The binder covers a surface of large ribosomal subunit protein uL11 that runs from a proline-rich helix, across exposed strands, to a group of helices bearing charged side chains. It is a 72-residue minibinder whose first helix makes most of the contacts, with support from a second. All structures and effects on binding described here are computed, not measured.

Target sequence: MAKKIDGYIKLQVPAGKANPSPPIGPALGQRGVNIMAFCKEFNAATQKLEVGLPIPVVITVYNDKSFTFIMKTPPASILLKKAAGIQKGSSVPNKTKVGKLTRAQLEEIATTKEPDLTGADLDARVRTIAGSARSMGLEVEL

Starting binder, the first lead: GFEGLSPEEKEEAIREEERREIEEYKELLEEQLRLLMRYAREQIRKGNHSRRLMRQLRDMIREYKEELAALN

This is the structural model for those sequences.
């Protein structure tokens, strides 16, 4: 049965932490979308991800108020900031200080962006991410 | 994928992908910010604006604006 698209809702949703509070609840509620259904599906789909990672989501709303959604990966620069601990008001004395990354961390970011990478393709993605990190002022250990 | 591309072509494709993703991410943050601001105005208009709710909305709006500024 073909459904007619009523519109789209674009949100940044923290992985594993979707809940009915603003902005999620109001955004979906204004369109008549079942808020709890979205939260449950999104949290299930992101249970393997780092909790709180900001996930770009595009929700398609249909005229019968059903929905589908797709998830995108955050830009590498956002993932680099999280990995390096560069966050306003969240700096905590711990292992890794602001501005330093290891190859293992860069490989995790590359895998997040493209899970099936191996060999030379993984190396190319890692080198590009390292370049981005250096242009942001981060020190990189390859 | 990257089959048939030289190493330089692969790296350039990855860089262009990142540039596109940053712009899309900025657009999402901007749309979210507009939604929050609209929601806040509607709650005030309806008289449904506790101090706790308004503080939460203000803090979220500030955080999105700061993140947008950091991406420029």
């Amino acid at each position: 049965m073909a459904k007619k698209i009523d519109g789209y809702i674009k949100l940044q949703v923290p992985a594993g932490k979707a809940n009915p509070s603003p902005p999620i609840g109001p955004a979906l509620g204004q369109r008549g979308v079942n808020i709890m259904a979205f939260c449950k599906e999104f949290n299930a789909a992101t249970q393997k991800l780092e909790v709180g990672l900001p996930i770009p989501v595009v929700i398609t709303v249909y005229n019968d108020k059903s929905f589908t959604f797709i998830m995108k990966t955050p830009p590498a620069s956002i993932l680099l900031k999280k990995a390096a601990g560069i966050q306003k008001g969240s700096s905590v004395p711990n292992k890794t200080k602001v501005g330093k990354l290891t190859r293992a961390q860069l490989e995790e970011i590359a895998t997040t962006k493209e899970p099936d990478l191996t060999g030379a393709d993984l190396d190319a993605r890692v080198r590009t991410i390292a370049g981005s990190a250096r242009s942001m002022g981060l020190e990189v250990e390859l | 994928g990257f089959e048939g591309l030289s190493p330089e072509e692969k790296e350039e494709a990855i860089r262009e992908e990142e540039r596109r993703e940053i712009e899309e991410y900025k657009e999402l943050l901007e749309e979210q910010l507009r939604l929050l601001m609209r929601y806040a105005r509607e709650q005030i208009r309806k008289g449904n604006h506790s101090r706790r709710l308004m503080r939460q909305l203000r803090d979220m709006i500030r955080e999105y604006k700061e993140e947008l500024a950091a991406l420029n």

## Variant 1: R15Q, E17Q, L28I, L35V

Binder R15 grazes target T128, and E17 forms a salt bridge with target R125. L28 rests against target Q12 and P56, and L35 against target A27. The modelled interface improves, and all four replacements are kept.

I28 adds target K10 and L11, and V35 adds target P26. Neither glutamine holds a contact, and the binder loses its salt bridges to target R125 and D121. Better packing by the beta-branched residues may outweigh those losses, though no replacement is isolated.

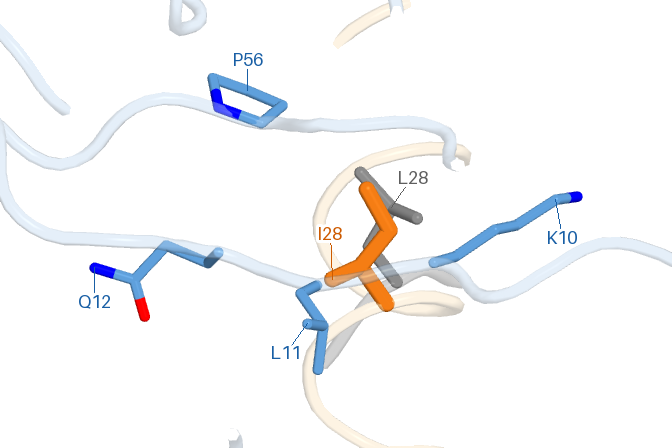
L28I beside target K10, L11, Q12 and P56, with the old side chain gray, the new one orange and target residues blue. Here and below, any dashes link polar atoms that lie close in one sampled model; the text follows the consensus of the predictions, so the two can differ.

## Variant 2: G1K, I14A

Binder G1 has no lasting contact, while I14 leans on target R125. The modelled interaction gets weaker, so the current lead stands. Neither new residue engages the target, and alanine is probably too short to reach the arginine.

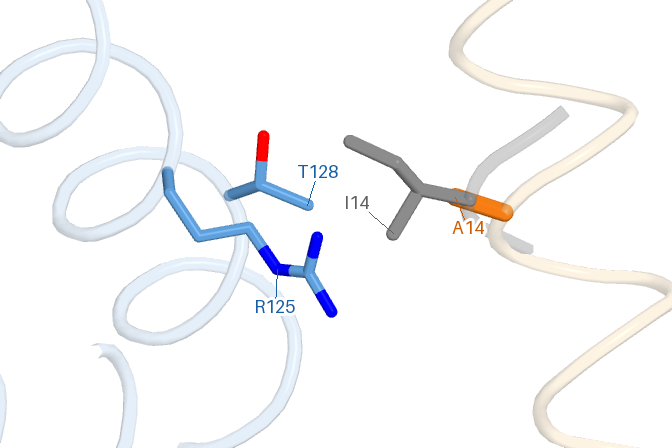
I14A with target R125 and T128.

## Variant 3: L36M

Binder L36 lies against target P22 and P23. The modelled interface is essentially unchanged, and leucine stays. Methionine covers the same prolines, suggesting that either side chain fits, although binder Q32 and Y39 lose proline contacts.

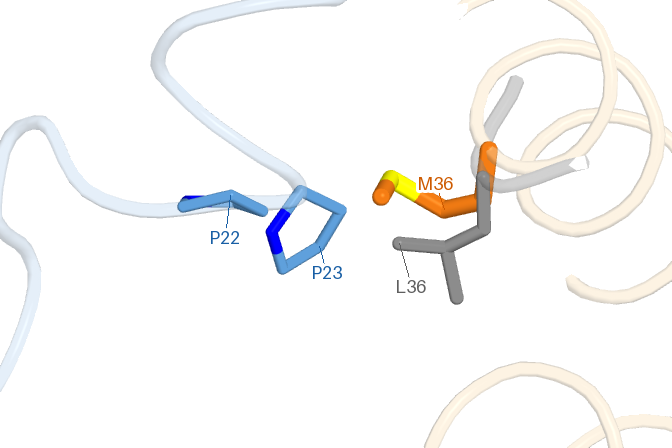
L36M with target P22 and P23.

## Variant 4: E11K, I22L

Binder E11 skims target T128, and I22 sits on target P75. Predicted binding holds level, and neither replacement is kept. K11 makes no lasting contact, while L22 still meets the proline. Binder E18 trades contacts with target P75 and S77 for salt bridges to target K113 and R125, perhaps an even exchange.

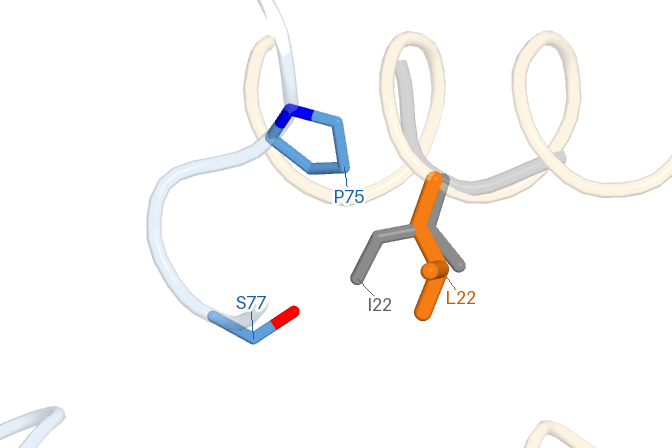
I22L with target P75 and S77.

## Variant 5: Y39F

Binder Y39 covers target P22 and P26. The modelled interaction is about as strong as before, so tyrosine remains. Phenylalanine touches both prolines, implying that the hydroxyl adds little.

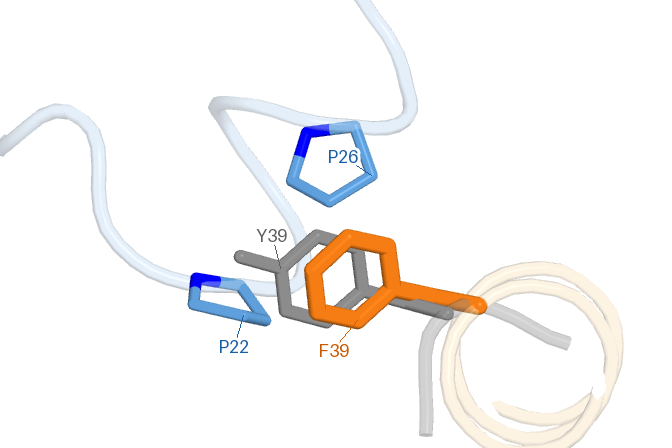
Y39F with target P22 and P26.

## Variant 6: G1A, L36F

Binder G1 is free of steady contacts, and L36 touches target P22 and P23. This variant is expected to be a weaker binder and is dropped.

A1 brushes target E114. F36 keeps both prolines and binder M60 gains target P23, but binder Q32 and Y39 lose proline contacts. The same losses accompany L36M at no apparent cost, so they cannot alone explain the decline. The rigid ring may fit less well.

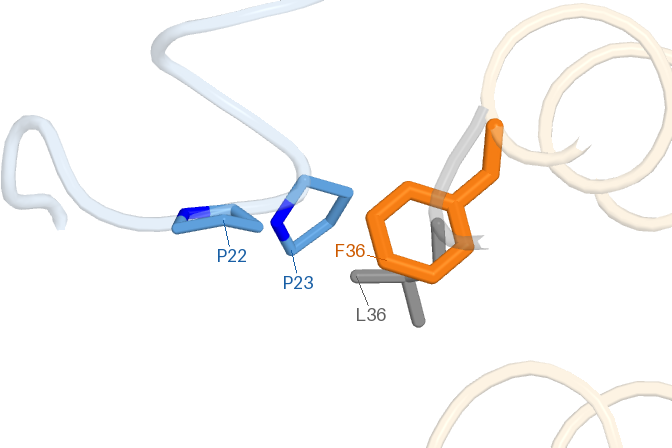
L36F with target P22 and P23.

## Variant 7: Q32H, Y64T

Binder Q32 contacts target L11, Q12 and P23 and hydrogen-bonds to the Q12 backbone. Y64 only just reaches target P23. The modelled interaction gets stronger, making this the current lead.

H32 preserves the glutamine's contacts, while T64 has none. Binder E27 gains a salt bridge with target K10, and binder L29 and E31 join the interface, though some contacts elsewhere lapse. The first helix may settle differently against the strands, through either replacement or both.

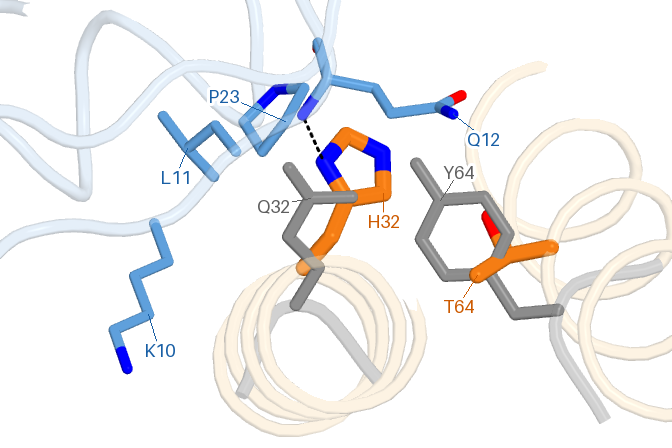
Q32H and Y64T with target K10, L11, Q12 and P23.

## Variant 8: Y25R, I28L

Binder Y25 hydrogen-bonds to target Q12 and nestles among target P56, P75 and I78. I28 contacts target K10, L11, P56 and V58. The modelled interface deteriorates sharply, and the pair is discarded.

No reliable binding arrangement emerges. Because the starting binder accommodates L28, the likelier cause is arginine's charge in a largely nonpolar site.

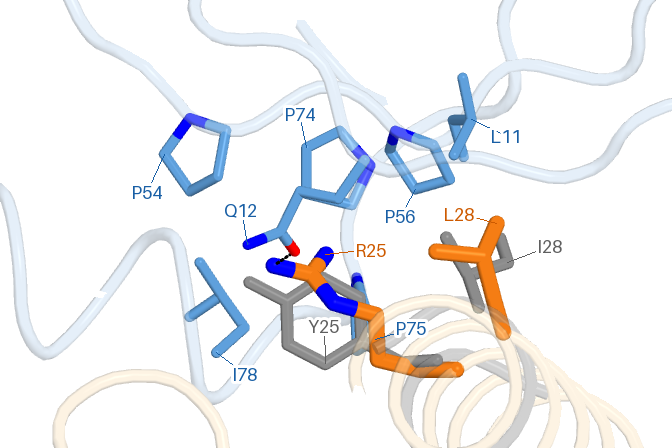
Y25R and I28L with target residues including L11, Q12, P56, P75 and I78.

## Variant 9: Y25L

The same binder tyrosine, spanning target Q12, P56, P75 and I78, is replaced alone. The result is expected to be a stronger binder and becomes the current lead.

L25 retains the two prolines but gives up the hydrogen bond. Binder E67 now hydrogen-bonds to target Q12, and binder E18 to target S77. A smaller nonpolar side chain may let these polar groups seat better.

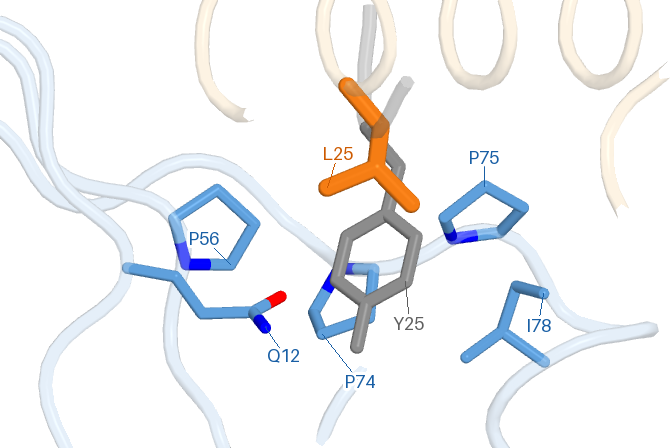
Y25L with target Q12, P56, P74, P75 and I78.

## Variant 10: I14L, E24G, L25M, L36I

In the current lead, I14 grazes target T128 and E24 forms a salt bridge with target K72. L25 meets target P56 and P75, and L36 meets target P23. The modelled interaction gets much weaker, and nothing is carried forward.

L14 contacts target R125 and T128, while M25 and I36 keep their predecessors' partners. G24 loses the salt bridge, and glycine tends to destabilize helices, making it the main suspect among four simultaneous changes.

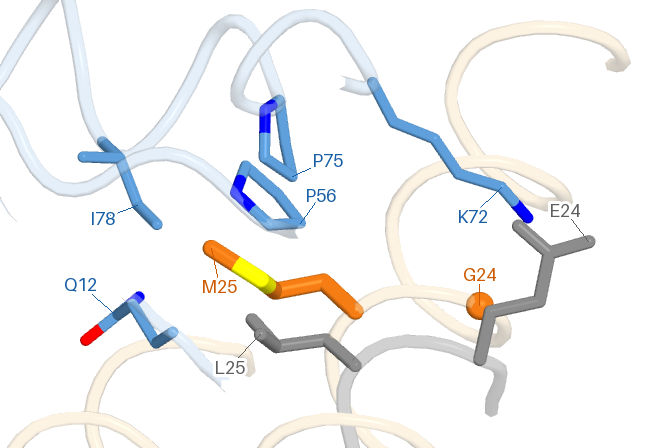
L25M and E24G with target Q12, P56, K72, P75 and I78.

## Variant 11: E27W, E31I

Binder E27 forms a salt bridge with target K10, and E31 lies alongside that lysine. Little changes in predicted binding, so the current lead stays. Both new side chains rest against the lysine, where nonpolar contact may offset the lost charge pair.

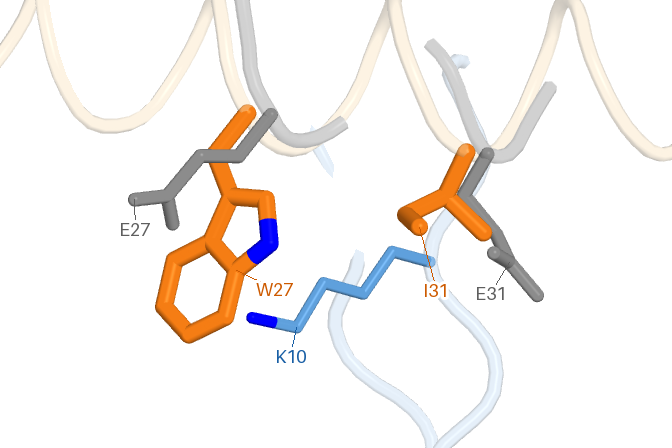
E27W and E31I with target K10.

## Variant 12: E27D, L29V

Binder E27 pairs with target K10, and L29 touches target Q12. The modelled interface is comparable, and neither replacement is adopted. D27 keeps the salt bridge and V29 still reaches the glutamine, so shorter side chains seem sufficient, although binder L57 slips off target P22.

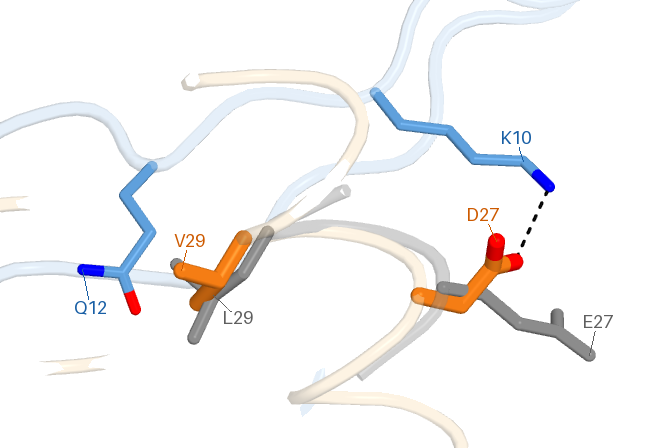
E27D and L29V with target K10 and Q12.

## Variant 13: E18H, E24Y, I28T, E67V

Binder E18 hydrogen-bonds to target A76 and S77, E24 pairs with target K72, and E67 hydrogen-bonds to target Q12. I28 sits among target K10, L11, P56 and V58. A far weaker binder is expected, and the variant is set aside.

The binder cannot be placed with confidence. Removing three interacting carboxylates and putting a hydroxyl in a nonpolar patch could all contribute.

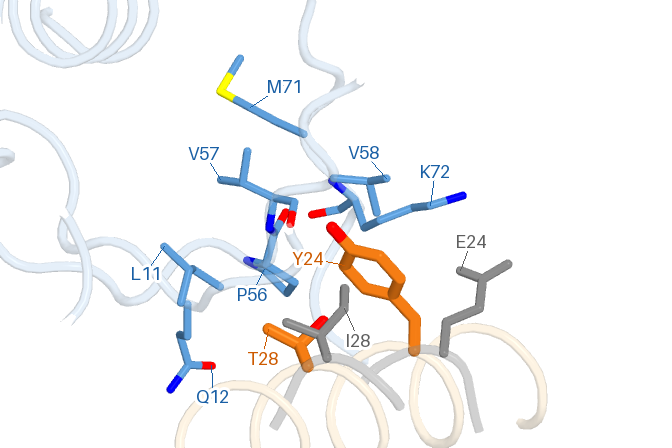
I28T and E24Y, overlaid on the earlier design's pose, with target residues including L11, P56, V58 and K72.

## Variant 14: I14M, E31M

Binder I14 has marginal contact with target T128, and E31 lies against target K10. With the two methionines the modelled interface improves, and both enter the current lead.

M14 reaches target R125 and T128, M31 spans target I9 and K10, and binder L36 regains target P22. Flexible nonpolar side chains plausibly extend the packing, though their separate contributions are unknown.

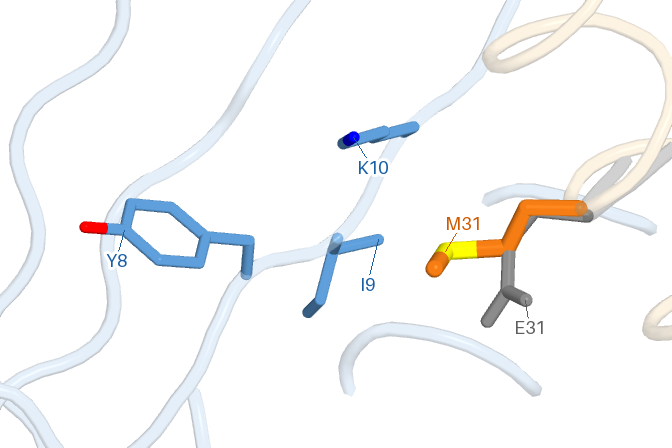
E31M with target Y8, I9 and K10.

## Variant 15: L25W, R38Y

Binder L25 now contacts target P56, P75 and I78, while R38 hydrogen-bonds to target Q30. The modelled interface deteriorates greatly, leaving the current lead in place.

W25 adds target Q12 and P74, whereas Y38 merely brushes target Q30. Tryptophan may crowd a site where leucine outperforms tyrosine, but the lost hydrogen bond could also matter.

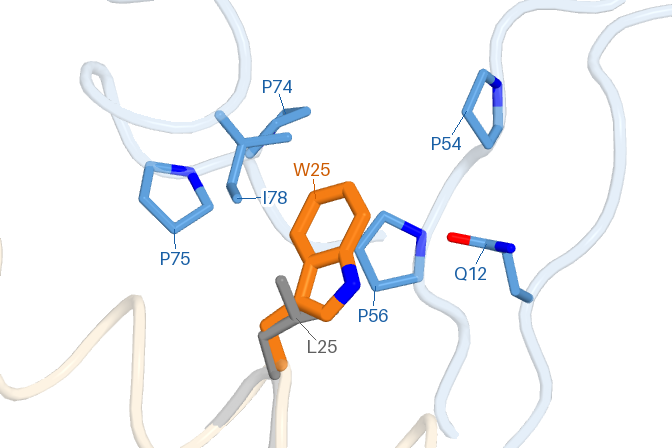
L25W with target Q12, P54, P56, P74, P75 and I78.

## Variant 16: I28K

Binder I28 occupies the patch formed by target K10, L11, P56 and V58. This replacement alone makes the modelled interaction far weaker, and isoleucine stays. No dependable complex is predicted, probably because lysine brings a positive charge onto nonpolar surface near target K10 and K72.

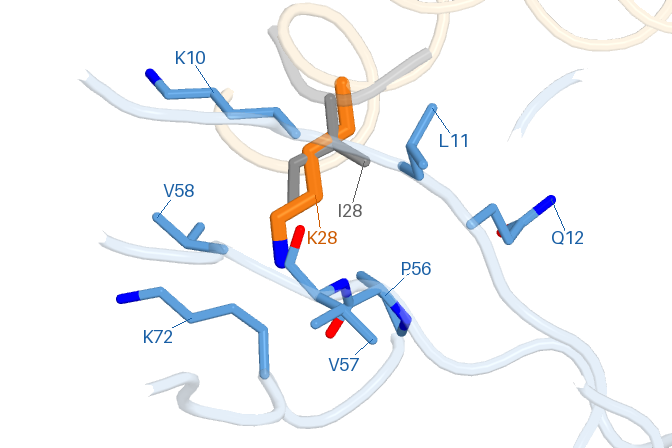
I28K, overlaid on the earlier design's pose, with target residues including K10, L11, P56, V58 and K72.

## Variant 17: Y39F

In the current lead, Y39 still rests on target P22 and P26. Predicted binding is again about the same, and tyrosine is retained. F39 keeps both contacts, supporting the idea that the ring does the work.

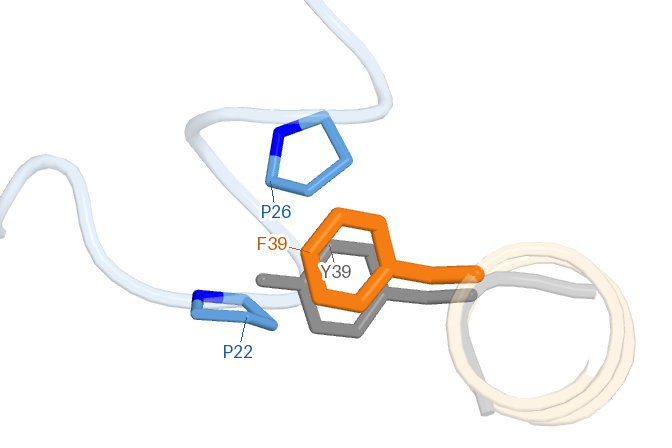
Y39F beside target P22 and P26.

## The final design

Variant 14 is the best overall, carrying I14M, R15Q, E17Q, Y25L, L28I, E31M, Q32H, L35V and Y64T. Its interface is confidently predicted, and it is expected to be a much stronger binder than the starting design.

Final sequence: GFEGLSPEEKEEAMQEQERREIEELKEILEMHLRVLMRYAREQIRKGNHSRRLMRQLRDMIRETKEELAALN

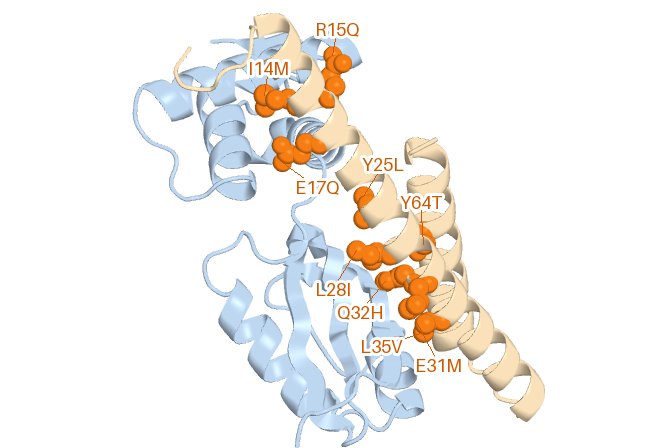
The whole final complex, with the target pale blue, the binder pale orange and side chains that differ from the start as orange spheres.

## What this target wants

The predictions favor a helix with a nonpolar center: leucine at binder position 25 against target P56, P75 and I78, and isoleucine at 28 against target L11, P56 and V58. Binder H32, V35, L36 and an aromatic ring at 39 cover the proline-rich region. Methionines at 14 and 31, favored as a pair, extend the packing.

Polar contacts flank this center. Binder E18 hydrogen-bonds to target A76 and S77, R38 to target Q30, and E67 to target Q12. Binder E21, E24 and E27 pair with target K113, K72 and K10, respectively, although the last salt bridge appears replaceable by packing.

The predictions most clearly disfavor lysine at binder position 28. Combined replacements also suggest avoiding charge or great bulk at 25, glycine at 24, alanine at 14, phenylalanine at 36, and the removal of several polar contacts at once.